A patch of protein surface that mixes exposed hydrocarbon with charges of both signs poses a double problem for a binder. Nonpolar groups have to be covered, while any charged group drawn out of water needs a partner in return. The target here was the small ribosomal subunit protein uS8c of Tetradesmus obliquus, and the binder was a 118-residue nanobody. Nothing was measured in the laboratory: every structure and every effect on binding was a computed prediction.

Target sequence: MVNDTISDMLTRIRNASMVKKSTVLIPFTKMNQKIAQILEKEGFIQSFFLEEDSKMLVLKFKYRSKKTSNAKTKESCITNLKRISKPGLRIYTNSQDIPRVLGGAGILILSTSVGILTDREARALGVGGEILCSIW

Starting nanobody: QVQLQESGGGLVQPGGSLRLSCIASGRISGIEILGWFRQVPGKERTFVSGINLDSGTLYYVNSVKGRFTISRDRAKNTVYLQMNSLKPEDTAVYYCAAIDLRINQYYWGQGTQVTVSS

Modelled complex:
Amino acid sequence: MVNDTISDMLTRIRNASMVKKSTVLIPFTKMNQKIAQILEKEGFIQSFFLEEDSKMLVLKFKYRSKKTSNAKTKESCITNLKRISKPGLRIYTNSQDIPRVLGGAGILILSTSVGILTDREARALGVGGEILCSIW
Amino acid sequence: QVQLQESGGGLVQPGGSLRLSCIASGRISGIEILGWFRQVPGKERTFVSGINLDSGTLYYVNSVKGRFTISRDRAKNTVYLQMNSLKPEDTAVYYCAAIDLRINQYYWGQGTQVTVSS
Repeated sequence: MVNDTISDMLTRIRNASMVKKSTVLIPFTKMNQKIAQILEKEGFIQSFFLEEDSKMLVLKFKYRSKKTSNAKTKESCITNLKRISKPGLRIYTNSQDIPRVLGGAGILILSTSVGILTDREARALGVGGEILCSIW
Repeated sequence: QVQLQESGGGLVQPGGSLRLSCIASGRISGIEILGWFRQVPGKERTFVSGINLDSGTLYYVNSVKGRFTISRDRAKNTVYLQMNSLKPEDTAVYYCAAIDLRINQYYWGQGTQVTVSS
């Protein structure tokens, strides 16, 4: 039994990305699907789809080339994922106090009264909420 | 630059309905959110409802959920706000807004008055 399905999703993504897998399987929840949609839109993953028979989200990773003077390597477009608000210790913000991740290079995902939003969307709409996680 | 023209405001009794329209013309590339804000005299503009143009996601503040419906006619570059079960607290000037989230730039219409009164 998974007590925090968002934390489980983030852990699965982190582990798969660290070993450079092409895809990762995430148990479906409506929340995890919305997070996947944001990751795709923001360019952290290449794509995702829901496998209906197994109830699994299949996320396809995006990698970028990293060049040094003598070597070429690939690294994930996801550098870090952090769970911020947790069951038992919820973290909220108002629209005016929403933090920036790496000066805007990363994102926060928030649960707000108008839906699941990025920090940029939440600031633009003037709504606050629970800070679910950060990605950069 | 994008230009926005609202229409459809007016005077209506409590429980009544109005449909607001906003025609977007000019350059709309780069706009990520198209929607509605409202302003009561002496207070700041507040968000009401919107459409994320990339994802199609519809947004509503809690006070209007179930009563207002936002929709878009892509062919006419028009967004609509169907307002049902109107209450006196819905009285405000309603502004159409186009938002470029990349540069945090808002484009506003001139506003249309909605008055809900006996």

Residues were numbered sequentially along each chain, without an antibody numbering scheme. The target's site comprised helical residues K41, R120, E121, R123, A124 and L125, a strand from G115 to L117, and loop residues R100, S113 and V114. In the starting model, the binder's I33, F47, Y59 and V61 covered the nonpolar patch formed by V114, L117 and L125. Its N52 hydrogen-bonded to the target's E121, and its CDR3 loop met the helix through L101 and Y106. The starting design served as the first lead.

The first trial made Y59L in CDR2, and the modeled complex suggested no real change in binding. The tyrosine had rested on the target's L117 and L125, whereas the leucine touched V114. The binder's F37 gained contact with L125, and its L101 lost a backbone hydrogen bond to the target's R120. One nonpolar arrangement seemed to substitute for another, and the mutation was not kept.

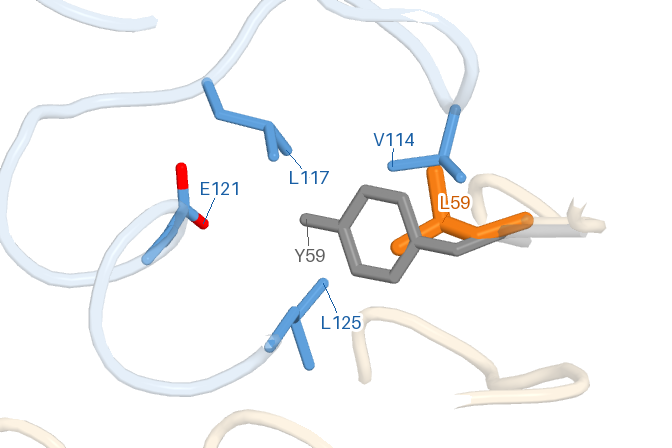
Y59L near target residues V114, L117, E121 and L125, with the old side chain gray, the new one orange and the target's residues blue. Here and below, any dashes link polar atoms that lie close in one sampled model; the description keeps to bonds found in a majority of the models.

With I99V in CDR3, the binder was predicted to bind far more loosely. The isoleucine had only grazed the target's A124 and L125, yet the valine variant could not be placed on the target with confidence. Such light contacts did not explain so large a loss from one carbon atom. The isoleucine may have supported the shape of the loop, and it was retained.

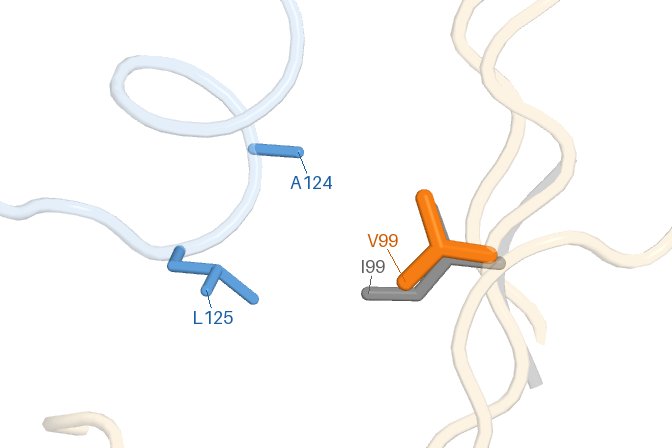
I99V beside target residues A124 and L125.

The predicted outcome for Y106K, also in CDR3, was a large gain over the current lead. Like the tyrosine, the lysine lay against the target's A124 and hydrogen-bonded to its backbone, while the binder's L101 lost its backbone bond to R120. The contacts offered no clear explanation, although a flexible, positive side chain might suit the exposed carbonyls near the end of a helix. This variant became the current lead.

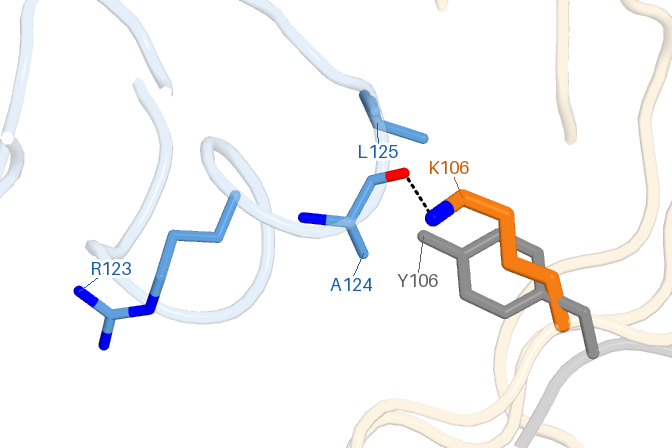
Y106K with target residues R123, A124 and L125.

The next trial paired L101V with R102M in CDR3, and the model suggested that binding stayed about the same. L101 had touched the target's E121, and the valine reached R120 and A124 as well. The methionine settled against R120, which the arginine had only brushed, but the binder's I99 lost contact with A124. The added packing brought no net benefit, and neither mutation was carried forward.

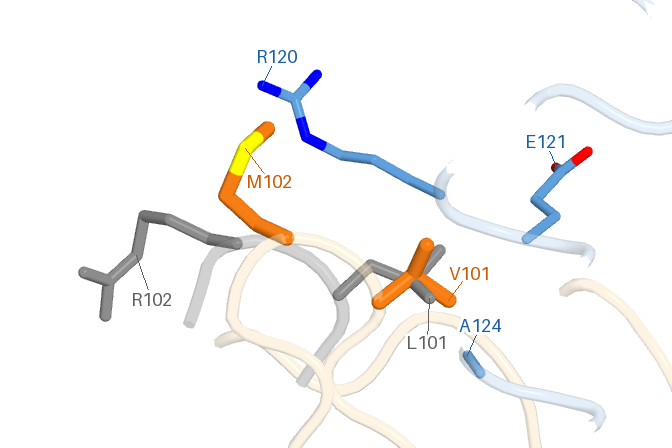
L101V and R102M with target residues R120, E121 and A124.

Once N104E was introduced in CDR3, the binder was expected to hold the target more tightly. The asparagine had hardly reached the target's A124. The glutamate formed salt bridges with the target's R100 and R123 and lay along R120, and the backbone of the binder's R102 gained a hydrogen bond to R120. A carboxylate placed among arginines was the likely source of the gain, and N104E joined Y106K in the current lead.

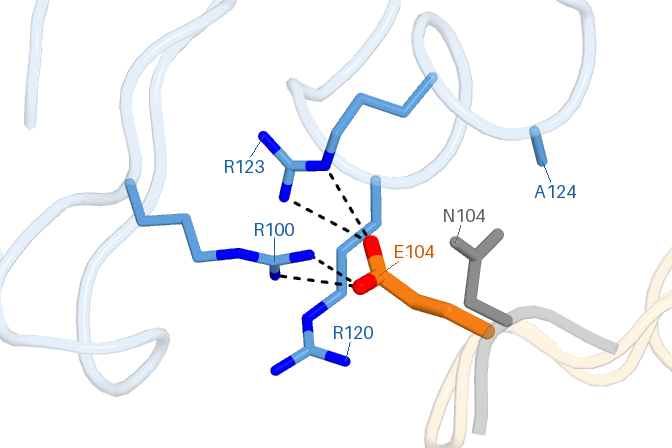
N104E with target residues R100, R120, R123 and A124.

For E104D, the computed outcome was a loss. Aspartate kept the charge but made no lasting contact with the target. The salt bridges to R100 and R123 disappeared, along with the packing against R120 and the backbone bond from the binder's R102. One methylene shorter, the side chain apparently could not deliver its charge to the arginines, so the glutamate stayed.

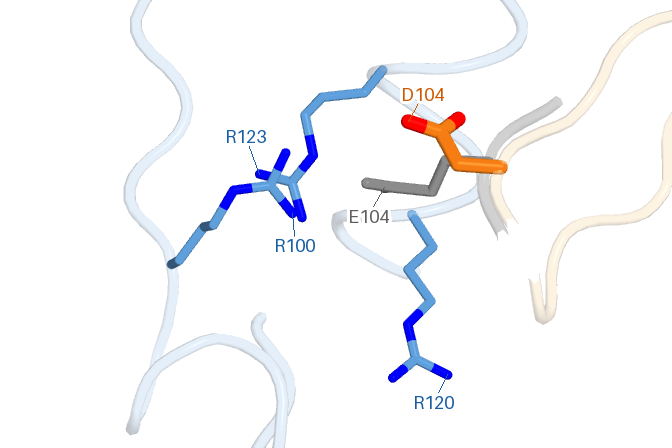
E104D with target residues R100, R120 and R123.

Modeling suggested that R102K left binding to the target essentially unchanged. Both residues hydrogen-bonded to the target's R120 through the main chain, an interaction that requires no particular side-chain tip. The current lead kept its arginine.

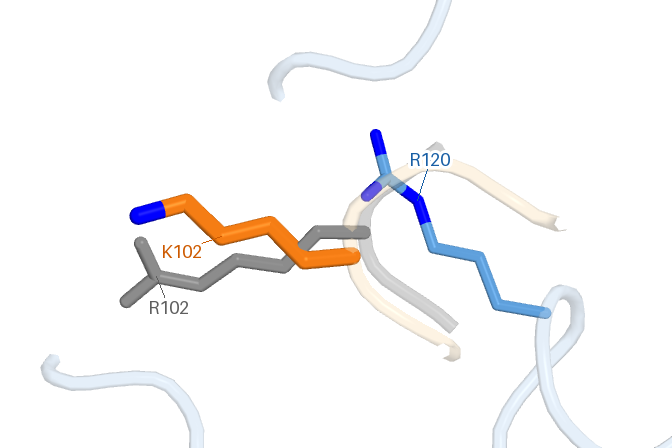
R102K beside target residue R120.

With Y59I and E104S together, the binder was predicted to bind more loosely. The isoleucine kept contact with the target's L125 and exchanged L117 for V114. The serine abandoned all of the glutamate's contacts, and the binder's R102 lost its backbone bond. New links from the binder's N52 to E121 and from its D54 to K41 did not compensate. The loss resembled that of E104D, though the two mutations were not separated, and both were dropped.

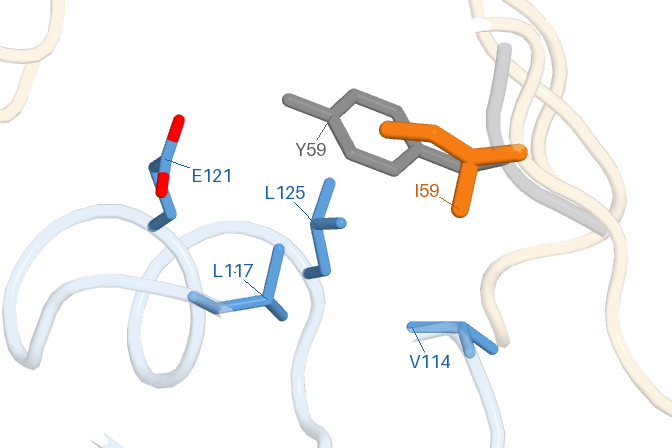
Y59I with target residues V114, L117, E121 and L125.

The predicted result of combining Y59R with L101G was a large loss. The arginine touched the target's V114 and L117 and formed a salt bridge with E121, while the binder's N62 gained hydrogen bonds to S113. Glycine gave up the leucine's packing against R120 and E121, and the backbone bonds from binder positions 101 and 102 to R120 vanished. The binder's E32 switched its salt bridge from K41 to R120. A disturbed CDR3 was a plausible cause, but this trial alone could not assign blame. The pair was discarded.

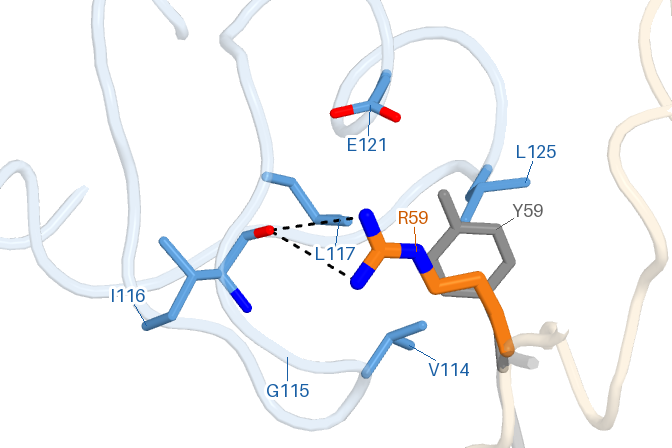
Y59R with target residues V114, G115, I116, L117, E121 and L125.

The model suggested that L101K, made alone, loosened binding greatly. The lysine scarcely met the target's R120, and the leucine's packing and both backbone bonds to R120 were again lost. New contacts from the binder's E32 to R120 and from its K106 to A124 did not rescue it. Taken with the valine and glycine variants, this implied that position 101 needed a compact nonpolar side chain against the hydrocarbon stems of R120 and E121. Leucine was retained.

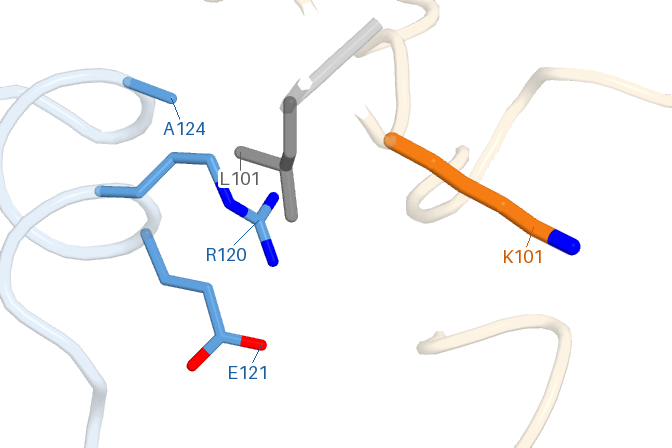
L101K with target residues R120, E121 and A124.

After I103K in CDR3, the binder was expected to bind much as before. The isoleucine had only skimmed the target's R120, and the lysine found no steady partner. The binder's E104 lost its packing against R120 but kept its salt bridges. Position 103 appeared peripheral, and the current lead stood.

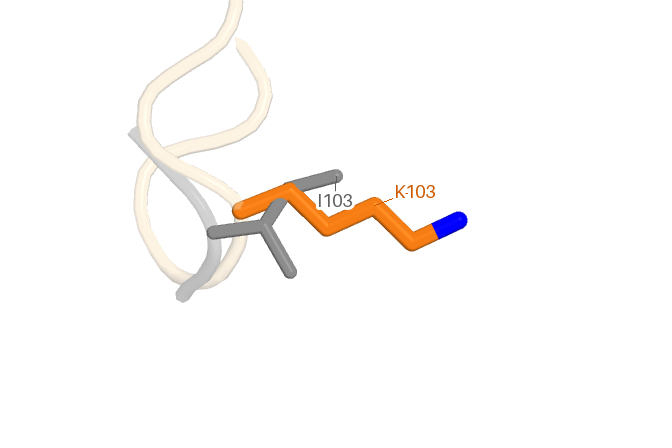
I103K, with no target residue close enough to be drawn.

Against the current lead, Y59M was predicted to be a wash. Methionine preserved the contact with the target's L125 but not with L117. The binder's N52 gained a hydrogen bond to E121, and its E104 slipped off R120. As with leucine, the aromatic ring seemed dispensable, but the replacement offered no advantage and was not adopted.

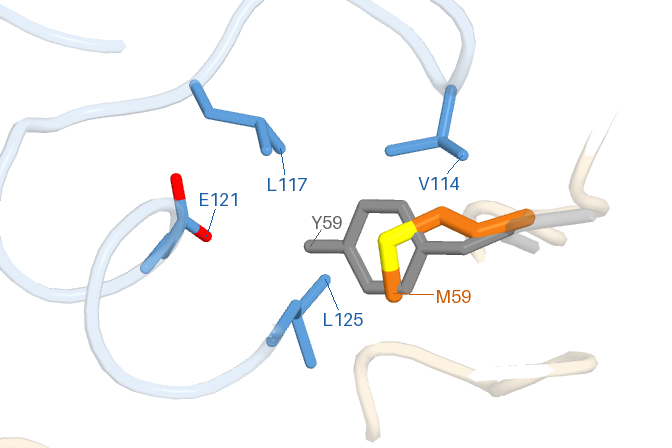
Y59M with target residues V114, L117, E121 and L125.

The modeled complex suggested that N52R and Y59R, together in CDR2, tightened binding. Where the asparagine had made only glancing contacts, R52 formed a salt bridge with the target's E121, though it also approached the like-charged K41. R59 left L117 and L125, lay against V114 and hydrogen-bonded to the backbone of V114 and I116. An unfavorable approach of the binder's E32 to E121 also disappeared. Both mutations entered the current lead, and their success made L101G the likelier cause of the earlier loss involving Y59R.

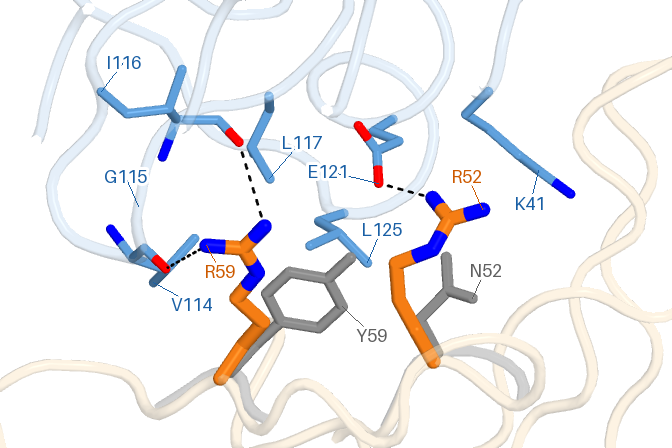
N52R and Y59R with target residues K41, V114, G115, I116, L117, E121 and L125.

With E104Y, the binder was predicted to bind far more loosely. The tyrosine leaned on the target's R123 and A124 and hydrogen-bonded to the R123 backbone, but the salt bridges were gone, as was the backbone bond from the binder's R102 to R120. Alongside the aspartate and serine variants, this suggested that the position needed both negative charge and reach. Glutamate remained.

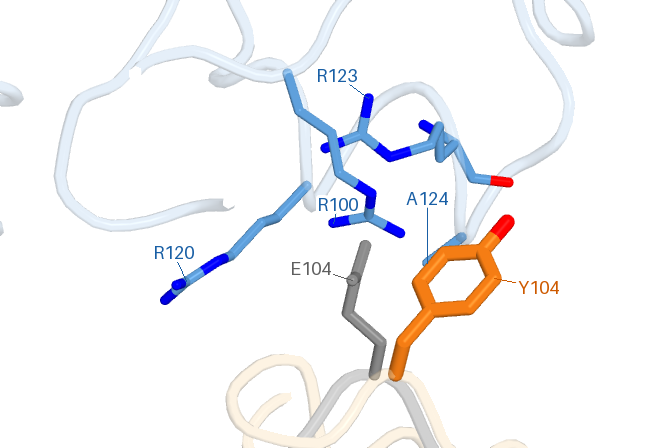
E104Y with target residues R100, R120, R123 and A124.

The computed outcome for R59D was a loss. Aspartate still touched the target's V114 but made no hydrogen bonds to the backbone of V114 or I116. A carboxylate cannot donate to backbone carbonyls as a guanidinium group can, which probably accounted for the difference. The arginine was kept.

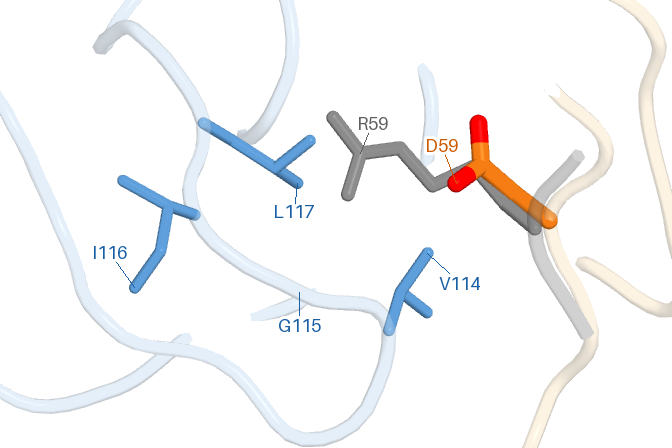
R59D with target residues V114, G115, I116 and L117.

Modeling suggested that R52S made little difference to binding. Serine gave up the salt bridge with the target's E121 but also escaped the repulsion from K41, and the binder's L101 gained contact with R120. These effects may have canceled. The result pointed to R59 as the more important of the paired arginines, although R52 stayed in the current lead.

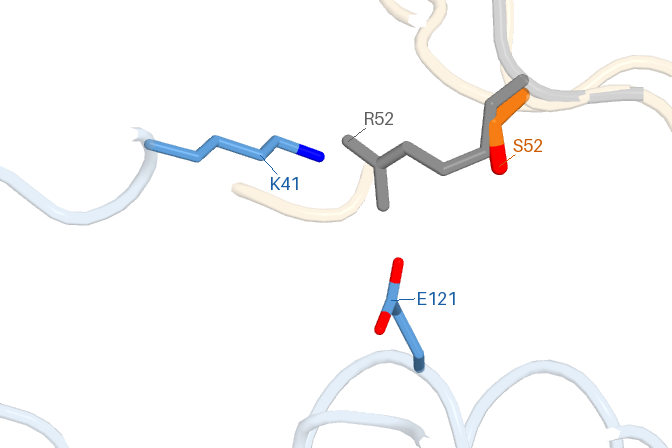
R52S with target residues K41 and E121.

Once I99Q was made, the binder was expected to bind much more weakly. Glutamine touched the target's A124 just as isoleucine had, and the binder's K106 gained packing there, so the contacts did not explain the loss. Since valine had also fared badly, both the shape and the nonpolar character of isoleucine seemed to matter, perhaps within the binder itself. The mutation was rejected.

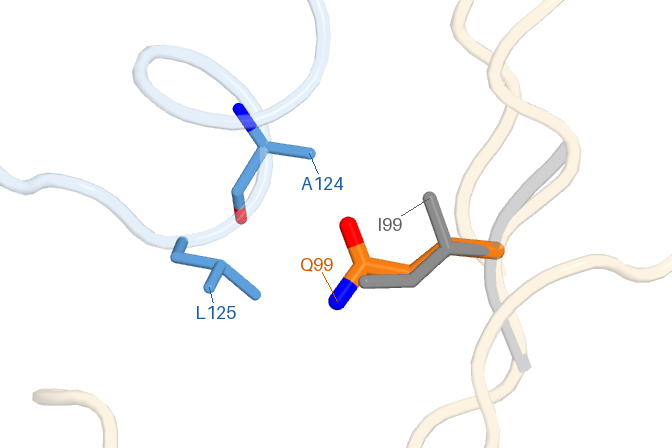
I99Q with target residues A124 and L125.

For D54S in CDR2 combined with R102Y, the predicted outcome was a loss. The aspartate's salt bridge with the target's K41 became a simple hydrogen bond, while the tyrosine preserved the backbone bond to R120. The lost charge pair was the more visible change, but a cost from the bulky ring could not be excluded. Neither mutation was kept.

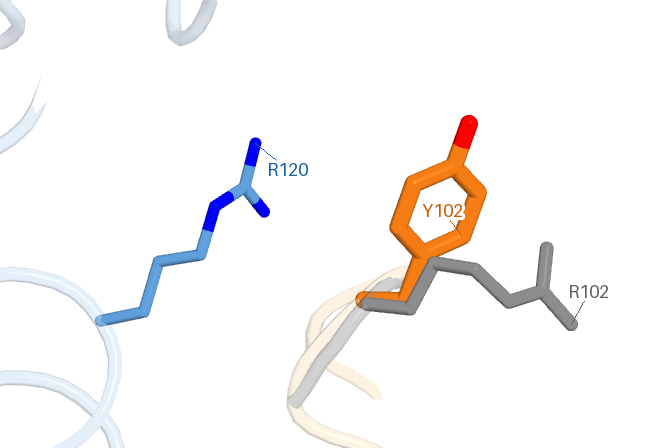
R102Y beside target residue R120.

The best design overall carried N52R, Y59R, N104E and Y106K. It was predicted to bind far better than the starting nanobody, and its interface was modeled with confidence.

Final nanobody: QVQLQESGGGLVQPGGSLRLSCIASGRISGIEILGWFRQVPGKERTFVSGIRLDSGTLRYVNSVKGRFTISRDRAKNTVYLQMNSLKPEDTAVYYCAAIDLRIEQKYWGQGTQVTVSS

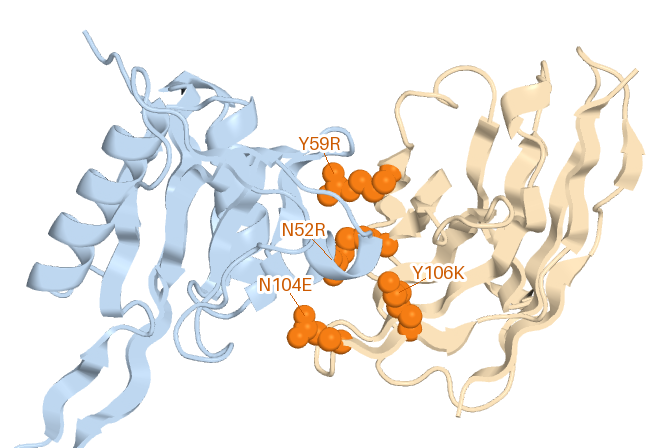
The final complex, with the target pale blue, the binder pale orange and the side chains that differ from the start shown as orange spheres.

The predictions favored a binder that covered the target's V114 and L125, here with framework residues F37 and F47, and met the surrounding polar groups at the right distance. In CDR3 they favored glutamate at 104 to reach the target's R100 and R123, lysine at 106 beside the A124 backbone, isoleucine at 99, and a compact nonpolar residue at 101 to accompany the loop's backbone bonds to R120. In CDR2 they favored arginine at 59, bonded to the backbone of the target's V114 and I116. The binder's E32 and D54 paired with the target's K41, although neither was tested alone, and positions 52, 102 and 103 each tolerated a substitution.

The changes to avoid, by the same predictions, were a shorter or uncharged residue at binder position 104, a smaller or polar one at 99, lysine or probably glycine at 101, and aspartate at 59.